# Refining a Three-Helix Minibinder Against a DksA C4-Type Domain Protein

One phenylalanine stands out on the patch of target studied here: it is the only aromatic residue there, and arginines and lysines surround it. The target is a DksA C4-type domain-containing protein from Xanthomonadaceae, a relative of the bacterial regulators that act on RNA polymerase. The structures and rankings below are all computed, resting on a model's own scoring of the interface, and nothing was measured in a laboratory.

Target sequence: MGHNDHMDDNDGLAEFLIELLEGEHLDGAAAGITRRVIDRGLESLTDKQKFVFERDVMTTFGNATCDACENEIPMSEKAHALQNGGMCNYCWHMMEKLKNE

Starting binder sequence: GPPTDEQLADAILNKIFDVFYELIMTYKYESKEVNSLVEAAQDADPETAAEILAKLRKILAEEKAAN

Predicted complex (target, then binder):
Amino acid sequence: MGHNDHMDDNDGLAEFLIELLEGEHLDGAAAGITRRVIDRGLESLTDKQKFVFERDVMTTFGNATCDACENEIPMSEKAHALQNGGMCNYCWHMMEKLKNE
Amino acid sequence: GPPTDEQLADAILNKIFDVFYELIMTYKYESKEVNSLVEAAQDADPETAAEILAKLRKILAEEKAAN
Repeated sequence: MGHNDHMDDNDGLAEFLIELLEGEHLDGAAAGITRRVIDRGLESLTDKQKFVFERDVMTTFGNATCDACENEIPMSEKAHALQNGGMCNYCWHMMEKLKNE
Repeated sequence: GPPTDEQLADAILNKIFDVFYELIMTYKYESKEVNSLVEAAQDADPETAAEILAKLRKILAEEKAAN
């Protein structure tokens, strides 16, 4: 049984949220709520906090599709996609192979 | 037993978000000051959170009076 004071990174959500903060994609209330989610988990939010989080963080950034193949980017890849110009891991690796040929 | 400082700060933060939500959704009032206050409130001790809540309530009252 785990005794964590903060969010576990089960599927890459925490990594994605950290990248949104470090990349300065969030400010104000959305940034503060996101820090709270990272520190204490999503369950720590009240209904009004969840509304702002869903609107300004998850809906705004969490439904991106790959710029190359247009497939939905899975959660585990979203942080990397923010760094690489919007590509899923597969398309990114294929592009890297072409560059090295 | 009695609430911890963290529990009290969280309760005040919930009230802050009630005011914030009303400013955004009812009055369409968005400002850098309000957003900065709400951001600061999320890690604030209870006394600071209460001061922020008072400021936001004043802003809301002014918006209500203007509309």

The phenylalanine is target Phe51. It shares its helical surroundings with target Arg35, Arg36, Arg40, Lys48 and Arg55, while target Asp27, Gly28 and Thr46 lie in loops. Such a surface mixes greasy patches with positive charge. The binder was a 67-residue minibinder, and the model could not settle on a reliable placement for it. It served as the first current lead, and each candidate was compared with whichever design held that place.

## 1. Glutamate 39 to proline

This mutation fell in the binder's second helix. The candidate was a poorer predicted binder, so the starting design remained the current lead. Neither version was placed reliably, so no contacts could be compared. One tentative inference is that losing glutamate's negative charge hurt, since the target surface is rich in positive charge.

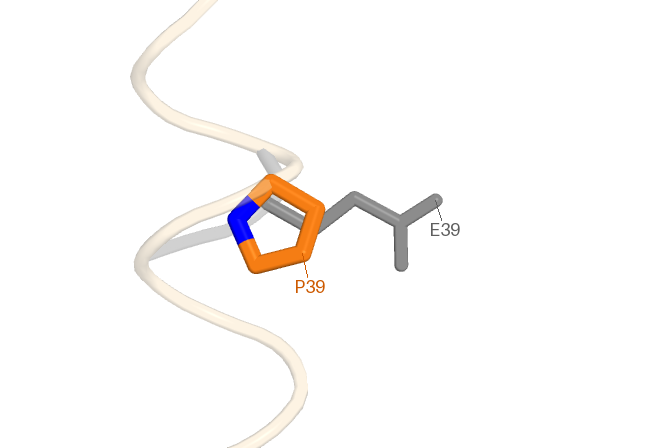
Glutamate 39 (gray) and its proline replacement (orange), with the old binder laid onto the new pose and no target residue (blue) close enough to be drawn. Dashes in these pictures mark polar contacts in a single prediction; only those that persist from model to model count as bonds in the text.

## 2. Aspartate 18 to tyrosine

Here the mutation sat in the binder's first helix. It was predicted to be harmful, and the current lead was unchanged. The model again gave no dependable placement before or after. Tyrosine is larger than aspartate and carries no negative charge; the lost charge may have mattered near a basic target, though no contact confirmed it.

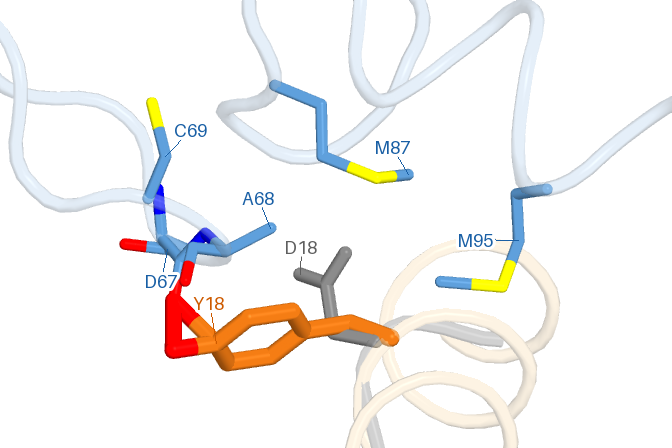
Aspartate 18 to tyrosine, with the old binder laid onto the new pose, near target Asp67, Ala68, Cys69, Met87 and Met95.

## 3. Isoleucine 24 to threonine

This candidate changed a greasy side chain further along the first helix. It ranked lower than the current lead and was set aside. With both poses uncertain, the contacts offered no explanation. Threonine is smaller and more polar than isoleucine, so a loss of hydrophobic surface is a reasonable guess.

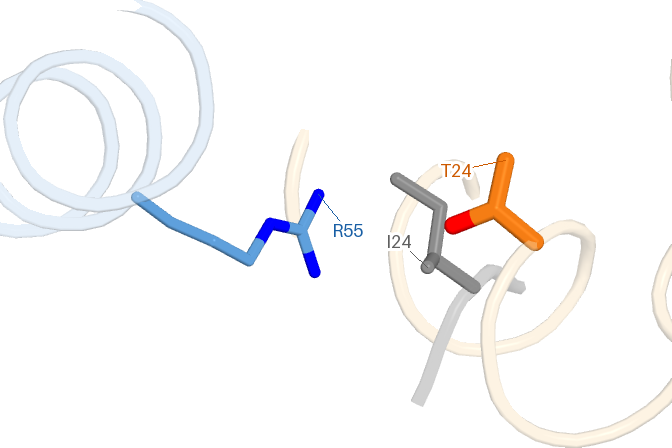
Isoleucine 24 to threonine, near target Arg55.

## 4. Glutamate 39 to valine

The second helix was revisited at position 39, this time with valine. The candidate was predicted to bind worse, and the starting design stayed in place. There was still no trustworthy pose on either side of the comparison. Proline is known for disrupting helices, but valine can sit within one. What the two replacements shared was the loss of the acid, which makes that the simpler inference for both results.

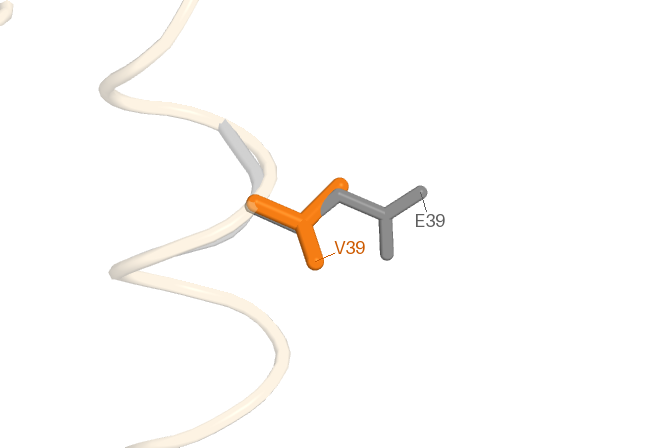
Glutamate 39 to valine, with the old binder laid onto the new pose and no target residue close enough to be drawn.

## 5. Glutamate 6 to tryptophan

Near the start of the first helix, a flexible acid gave way to the bulkiest natural side chain. The result was a poorer predicted binder, and the current lead did not change. Placement remained uncertain for both versions. Tryptophan's size may have been hard to accommodate, but no modelled contact could test that idea.

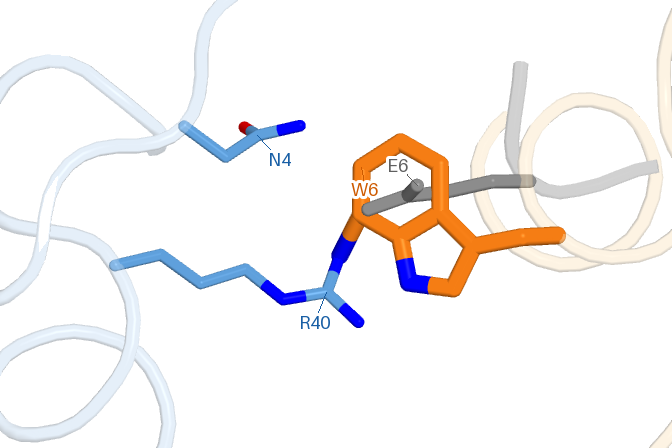
Glutamate 6 to tryptophan, near target Asn4 and Arg40.

## 6. Methionine 25 to lysine

This mutation exchanged a neutral, greasy residue late in the first helix for a charged one. The candidate ranked higher and became the current lead. Methionine 25 had no reliable modelled contacts, because the earlier pose was itself unreliable. Lys25 was now seen resting against target Phe51. A lysine can do this because most of its side chain is a hydrocarbon stem, and that may be part of the benefit.

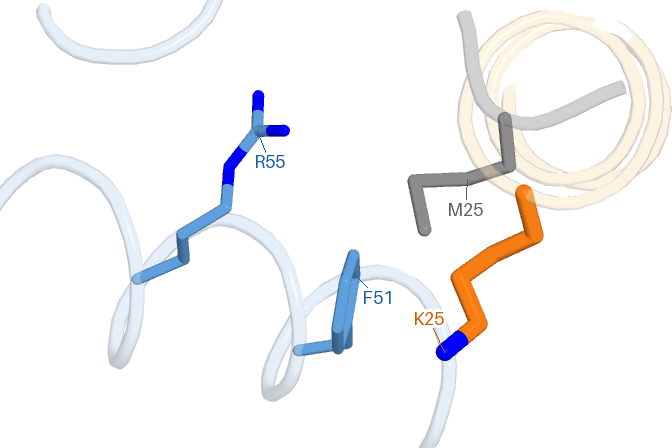
Methionine 25 to lysine, near target Phe51 and Arg55.

## 7. Alanine 66 to leucine

Attention moved to the third helix, close to the end of the chain. Leucine here was predicted to be harmful, so the design with Lys25 was kept. Neither alanine nor leucine had a lasting contact with the target. Elsewhere, binder Asp18 came to lie against target Lys48, which gives no reason for a decline. The contacts leave this result unexplained.

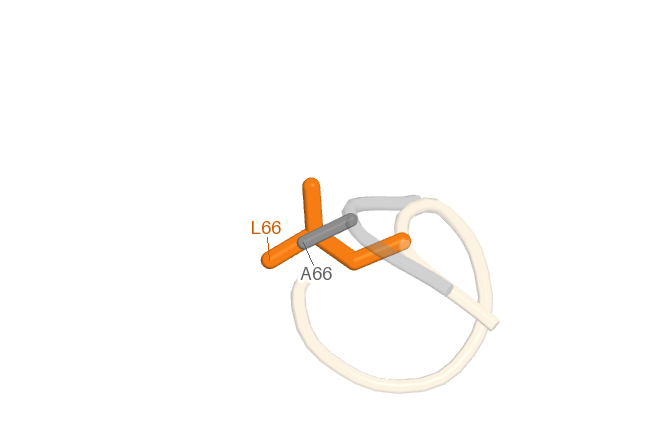
Alanine 66 to leucine, with no target residue close enough to be drawn.

## 8. Glutamate 63 to glutamine

Also in the third helix, this mutation removed a negative charge while keeping nearly the same shape. The candidate was predicted to bind better and took over as the current lead. Position 63 did not steadily touch the target in either version. The new contacts arose elsewhere: binder Phe17 against target Lys48, binder Ile24 against target Phe51, and a hydrogen bond from the backbone of binder Gln42 to target Arg36. How a distant mutation would bring these about is not clear from the model.

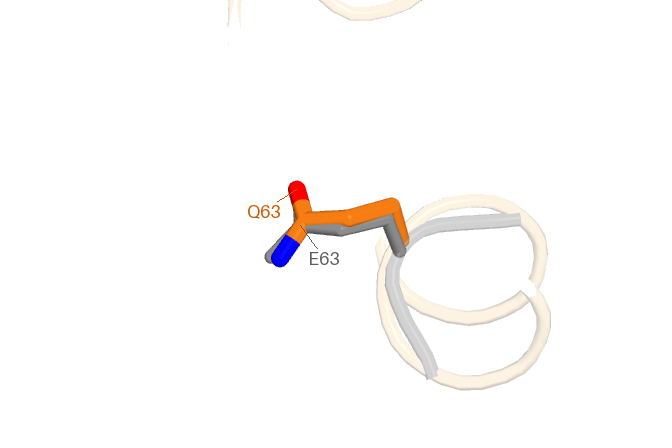
Glutamate 63 to glutamine, with no target residue close enough to be drawn.

## 9. Asparagine 35 to lysine

This mutation lay in the second helix, facing the target. The candidate ranked far lower, and asparagine was retained. In the current lead, the side chain of Asn35 formed a hydrogen bond with the backbone of target Ala29. With lysine, the model lost its reliable placement altogether. A longer, charged side chain may simply not suit a spot where a short, neutral amide had fitted.

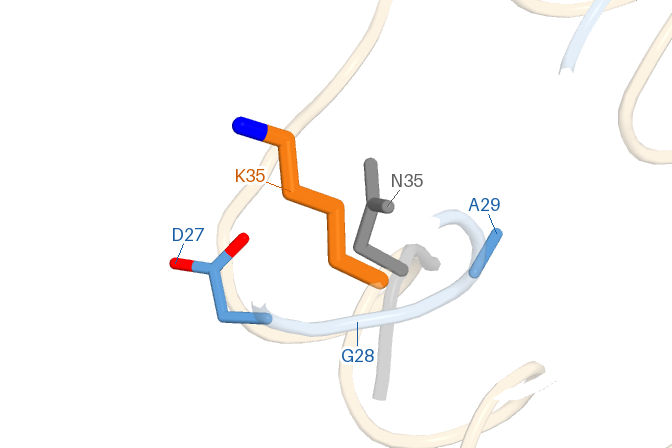
Asparagine 35 to lysine, near target Asp27, Gly28 and Ala29.

## 10. Aspartate 10 to glutamine

In the first helix, an acid was replaced by a neutral, slightly longer amide. This made a poorer predicted binder, and the current lead held. Asp10 had formed salt bridges with target Arg36 and Arg40, whereas Gln10 kept only a hydrogen bond to Arg36. Binder Phe17 gained a contact with target Ile33, but that did not rescue the ranking. The missing negative charge between two arginines is the likely cause.

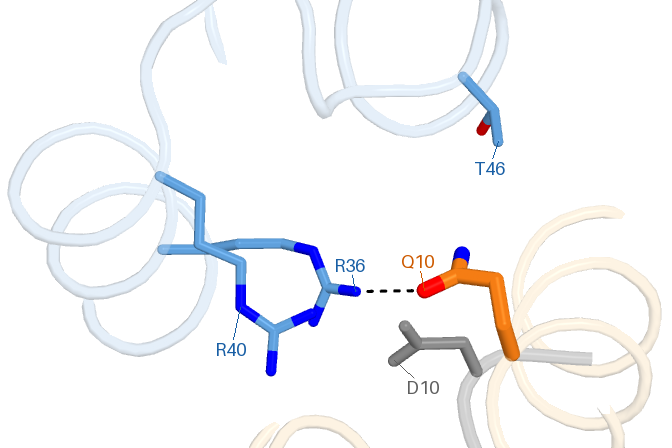
Aspartate 10 to glutamine, near target Arg36, Arg40 and Thr46.

## 11. Asparagine 35 to glutamate

Position 35 was tried again, now with a negative charge instead of a positive one. The candidate was predicted to bind much worse, and Asn35 stayed. Its hydrogen bond to the backbone of target Ala29 was lost along with any dependable pose. Lysine and glutamate carry opposite charges, so the sign of the charge is unlikely to be the issue. Both are longer than asparagine and both are charged, which fits the earlier inference.

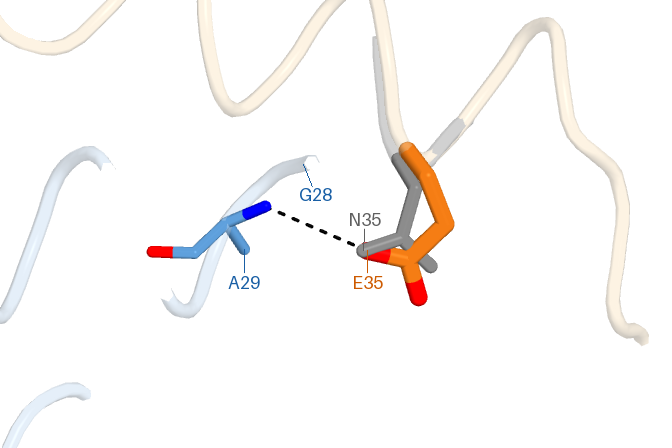
Asparagine 35 to glutamate, near target Gly28 and Ala29.

## 12. Leucine 13 to methionine

This mutation in the first helix swapped one greasy side chain for another. Even so, it was predicted to be severely harmful, and the current lead was retained. Leu13 had made only light contact with target Arg36 and Gln49, and Met13 grazed Arg36 alone. Around it, binder Asp10 lay against target Arg40, and binder Asn14 gained hydrogen bonds to target Arg36 and Gln49. Against that, binder Glu6 lost its salt bridge with target Arg40, and binder Phe17 left target Lys48 and Val52. Leucine's compact, branched shape may matter here, though such slight contacts do not fully account for so large a drop.

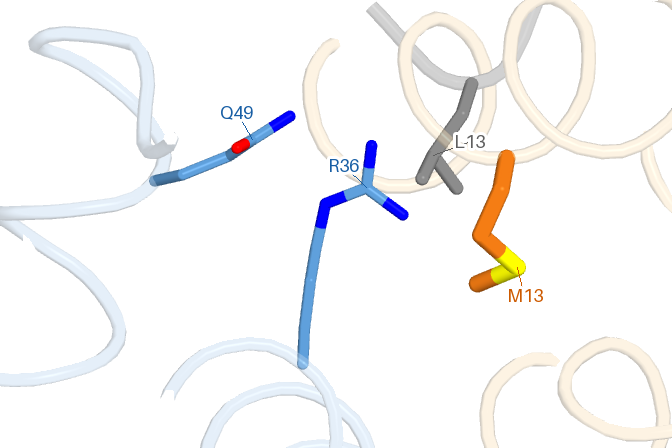
Leucine 13 to methionine, near target Arg36 and Gln49.

## 13. Glutamine 42 to phenylalanine

In the second helix, a polar amide was replaced by an aromatic ring. The candidate was a far better predicted binder and became the current lead. The side chain of Gln42 had formed hydrogen bonds with the backbones of target Ala29 and Ile33 while lying against Gly32 and Ile33. Phe42 gave up those bonds but packed against target Gly32, Ile33 and Arg36, and the binder's own backbone bond to Arg36 survived. Binder Phe17 also reached target Ile33 and binder Asn35 met target Gly28, while binder Ile24 left target Phe51. Greater hydrophobic packing is the most plausible reason for the gain.

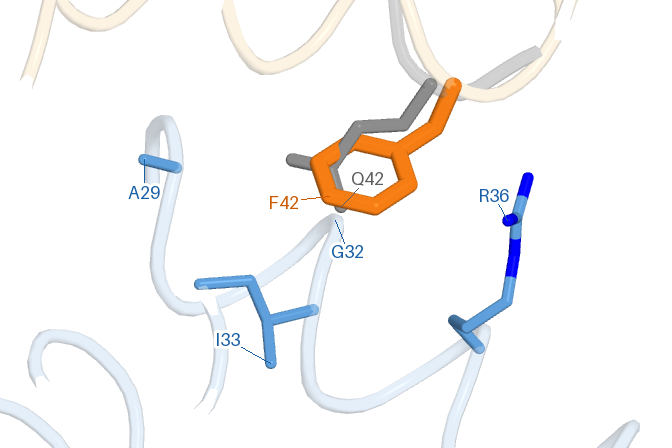
Glutamine 42 to phenylalanine, near target Ala29, Gly32, Ile33 and Arg36.

## 14. Asparagine 14 to aspartate

This first-helix mutation added a negative charge with almost no change in size. It was predicted to be harmless, ranking about level with the current lead, which was kept. Asn14 had only brushed target Thr46 and Gln49, and Asp14 touched Thr46 just as lightly. With so little contact at stake, a small effect is unsurprising.

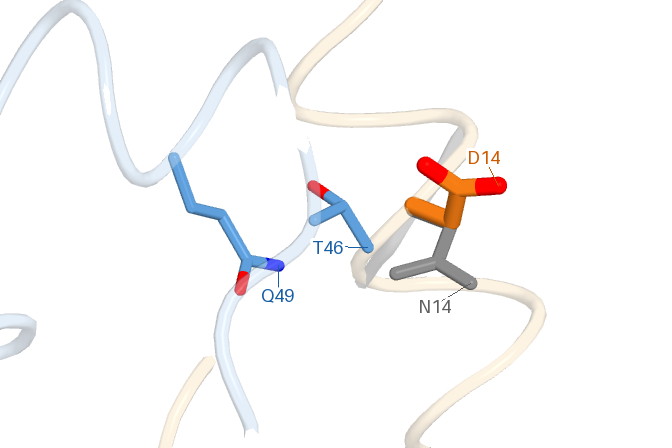
Asparagine 14 to aspartate, near target Thr46 and Gln49.

## 15. Leucine 13 to lysine

Position 13 came up once more, this time with a charged side chain. The candidate ranked far lower, leaving Leu13 in place. Its faint contacts with target Arg36 and Gln49 disappeared as the model lost confidence in the pose. Lysine, like methionine, is long and unbranched, so a need for leucine's shape could explain both failures.

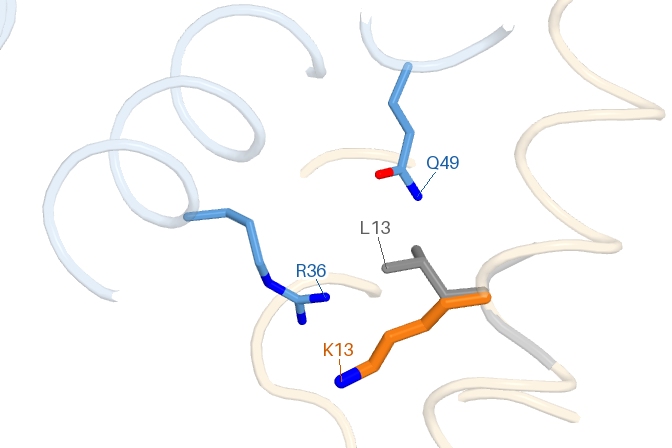
Leucine 13 to lysine, with the variant laid onto the earlier design's pose, near target Arg36 and Gln49.

## 16. Glutamate 6 to alanine

Here the mutation trimmed an acid in the first helix down to a methyl group. The predicted effect was neutral, and the current lead was carried on unchanged. Glu6 had formed a salt bridge with target Arg40, while Ala6 made no lasting contact. Binder Asp10 also paired with Arg40, which may be why the loss cost so little.

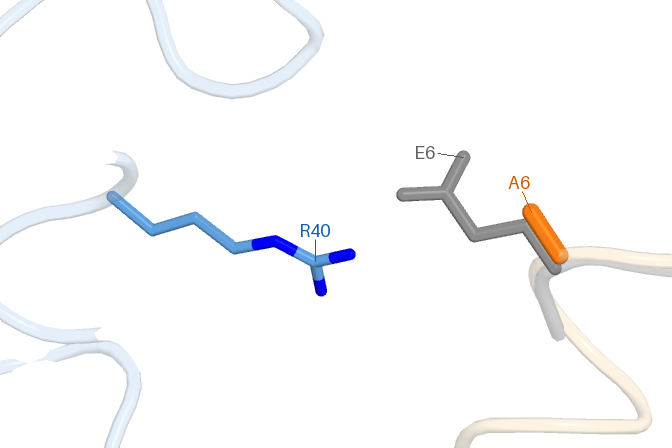
Glutamate 6 to alanine, near target Arg40.

## 17. Tyrosine 21 to leucine

The last candidate replaced an aromatic residue in the first helix with a smaller aliphatic one. It was predicted to bind about as well as the current lead, which kept its tyrosine. Both side chains lay against target Lys48 and Phe51, and with leucine, binder Asp18 also touched Lys48. Hydrophobic contact, rather than an aromatic ring, seems to have been enough here.

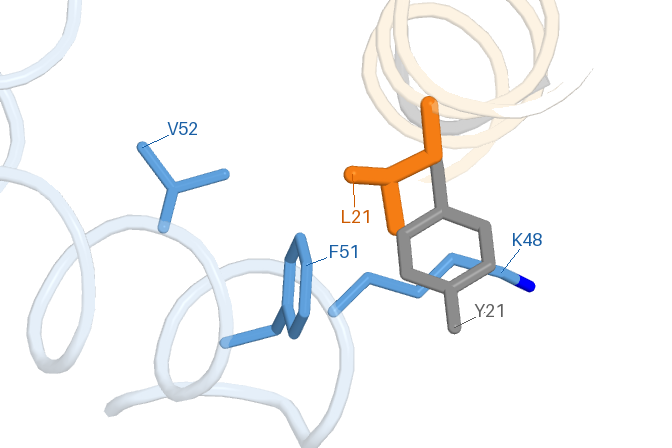
Tyrosine 21 to leucine, near target Lys48, Phe51 and Val52.

## The final design

The overall best was the candidate from trial 13, which combined lysine 25, glutamine 63 and phenylalanine 42. It ranked far higher than the starting design, and its interface was modelled with confidence.

Final binder sequence: GPPTDEQLADAILNKIFDVFYELIKTYKYESKEVNSLVEAAFDADPETAAEILAKLRKILAEQKAAN

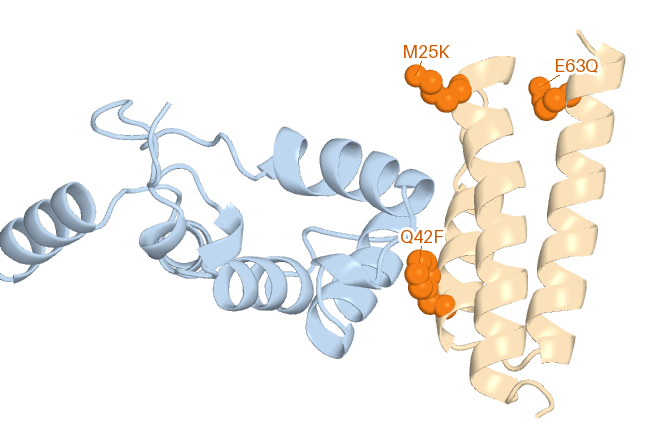
The whole final complex, with the target in pale blue, the binder in pale orange and the side chains that differ from the start as orange spheres.

## What this target wants from a binder

The predictions favored a greasy core flanked by acids. Position 42 gave the clearest lesson: an aromatic side chain against target Gly32, Ile33 and Arg36 was preferred to a polar amide. Binder Phe17, Phe20 and Val38 added to this hydrophobic contact in the final model, though none of them was tested. Position 21 accepted either tyrosine or leucine against target Lys48 and Phe51, and lysine was favored over methionine at 25.

Acids suited the arginines and lysines. Keeping aspartate at 10 was favored, where it bridged target Arg36 and Arg40. Glutamate 39 paired with target Arg35 in the final model, and both of its replacements ranked lower, although those trials lacked reliable poses. Glutamate 6 looked dispensable, since alanine did as well, but tryptophan there was disfavored.

Position 35 called for a short, neutral, polar side chain that could bond to the backbone of target Ala29; long charged ones were best avoided. Leucine 13 was also best left alone, despite its faint contacts. Glutamine 63 was favored for reasons the contacts do not show, a reminder that not every predicted gain can be read from the interface.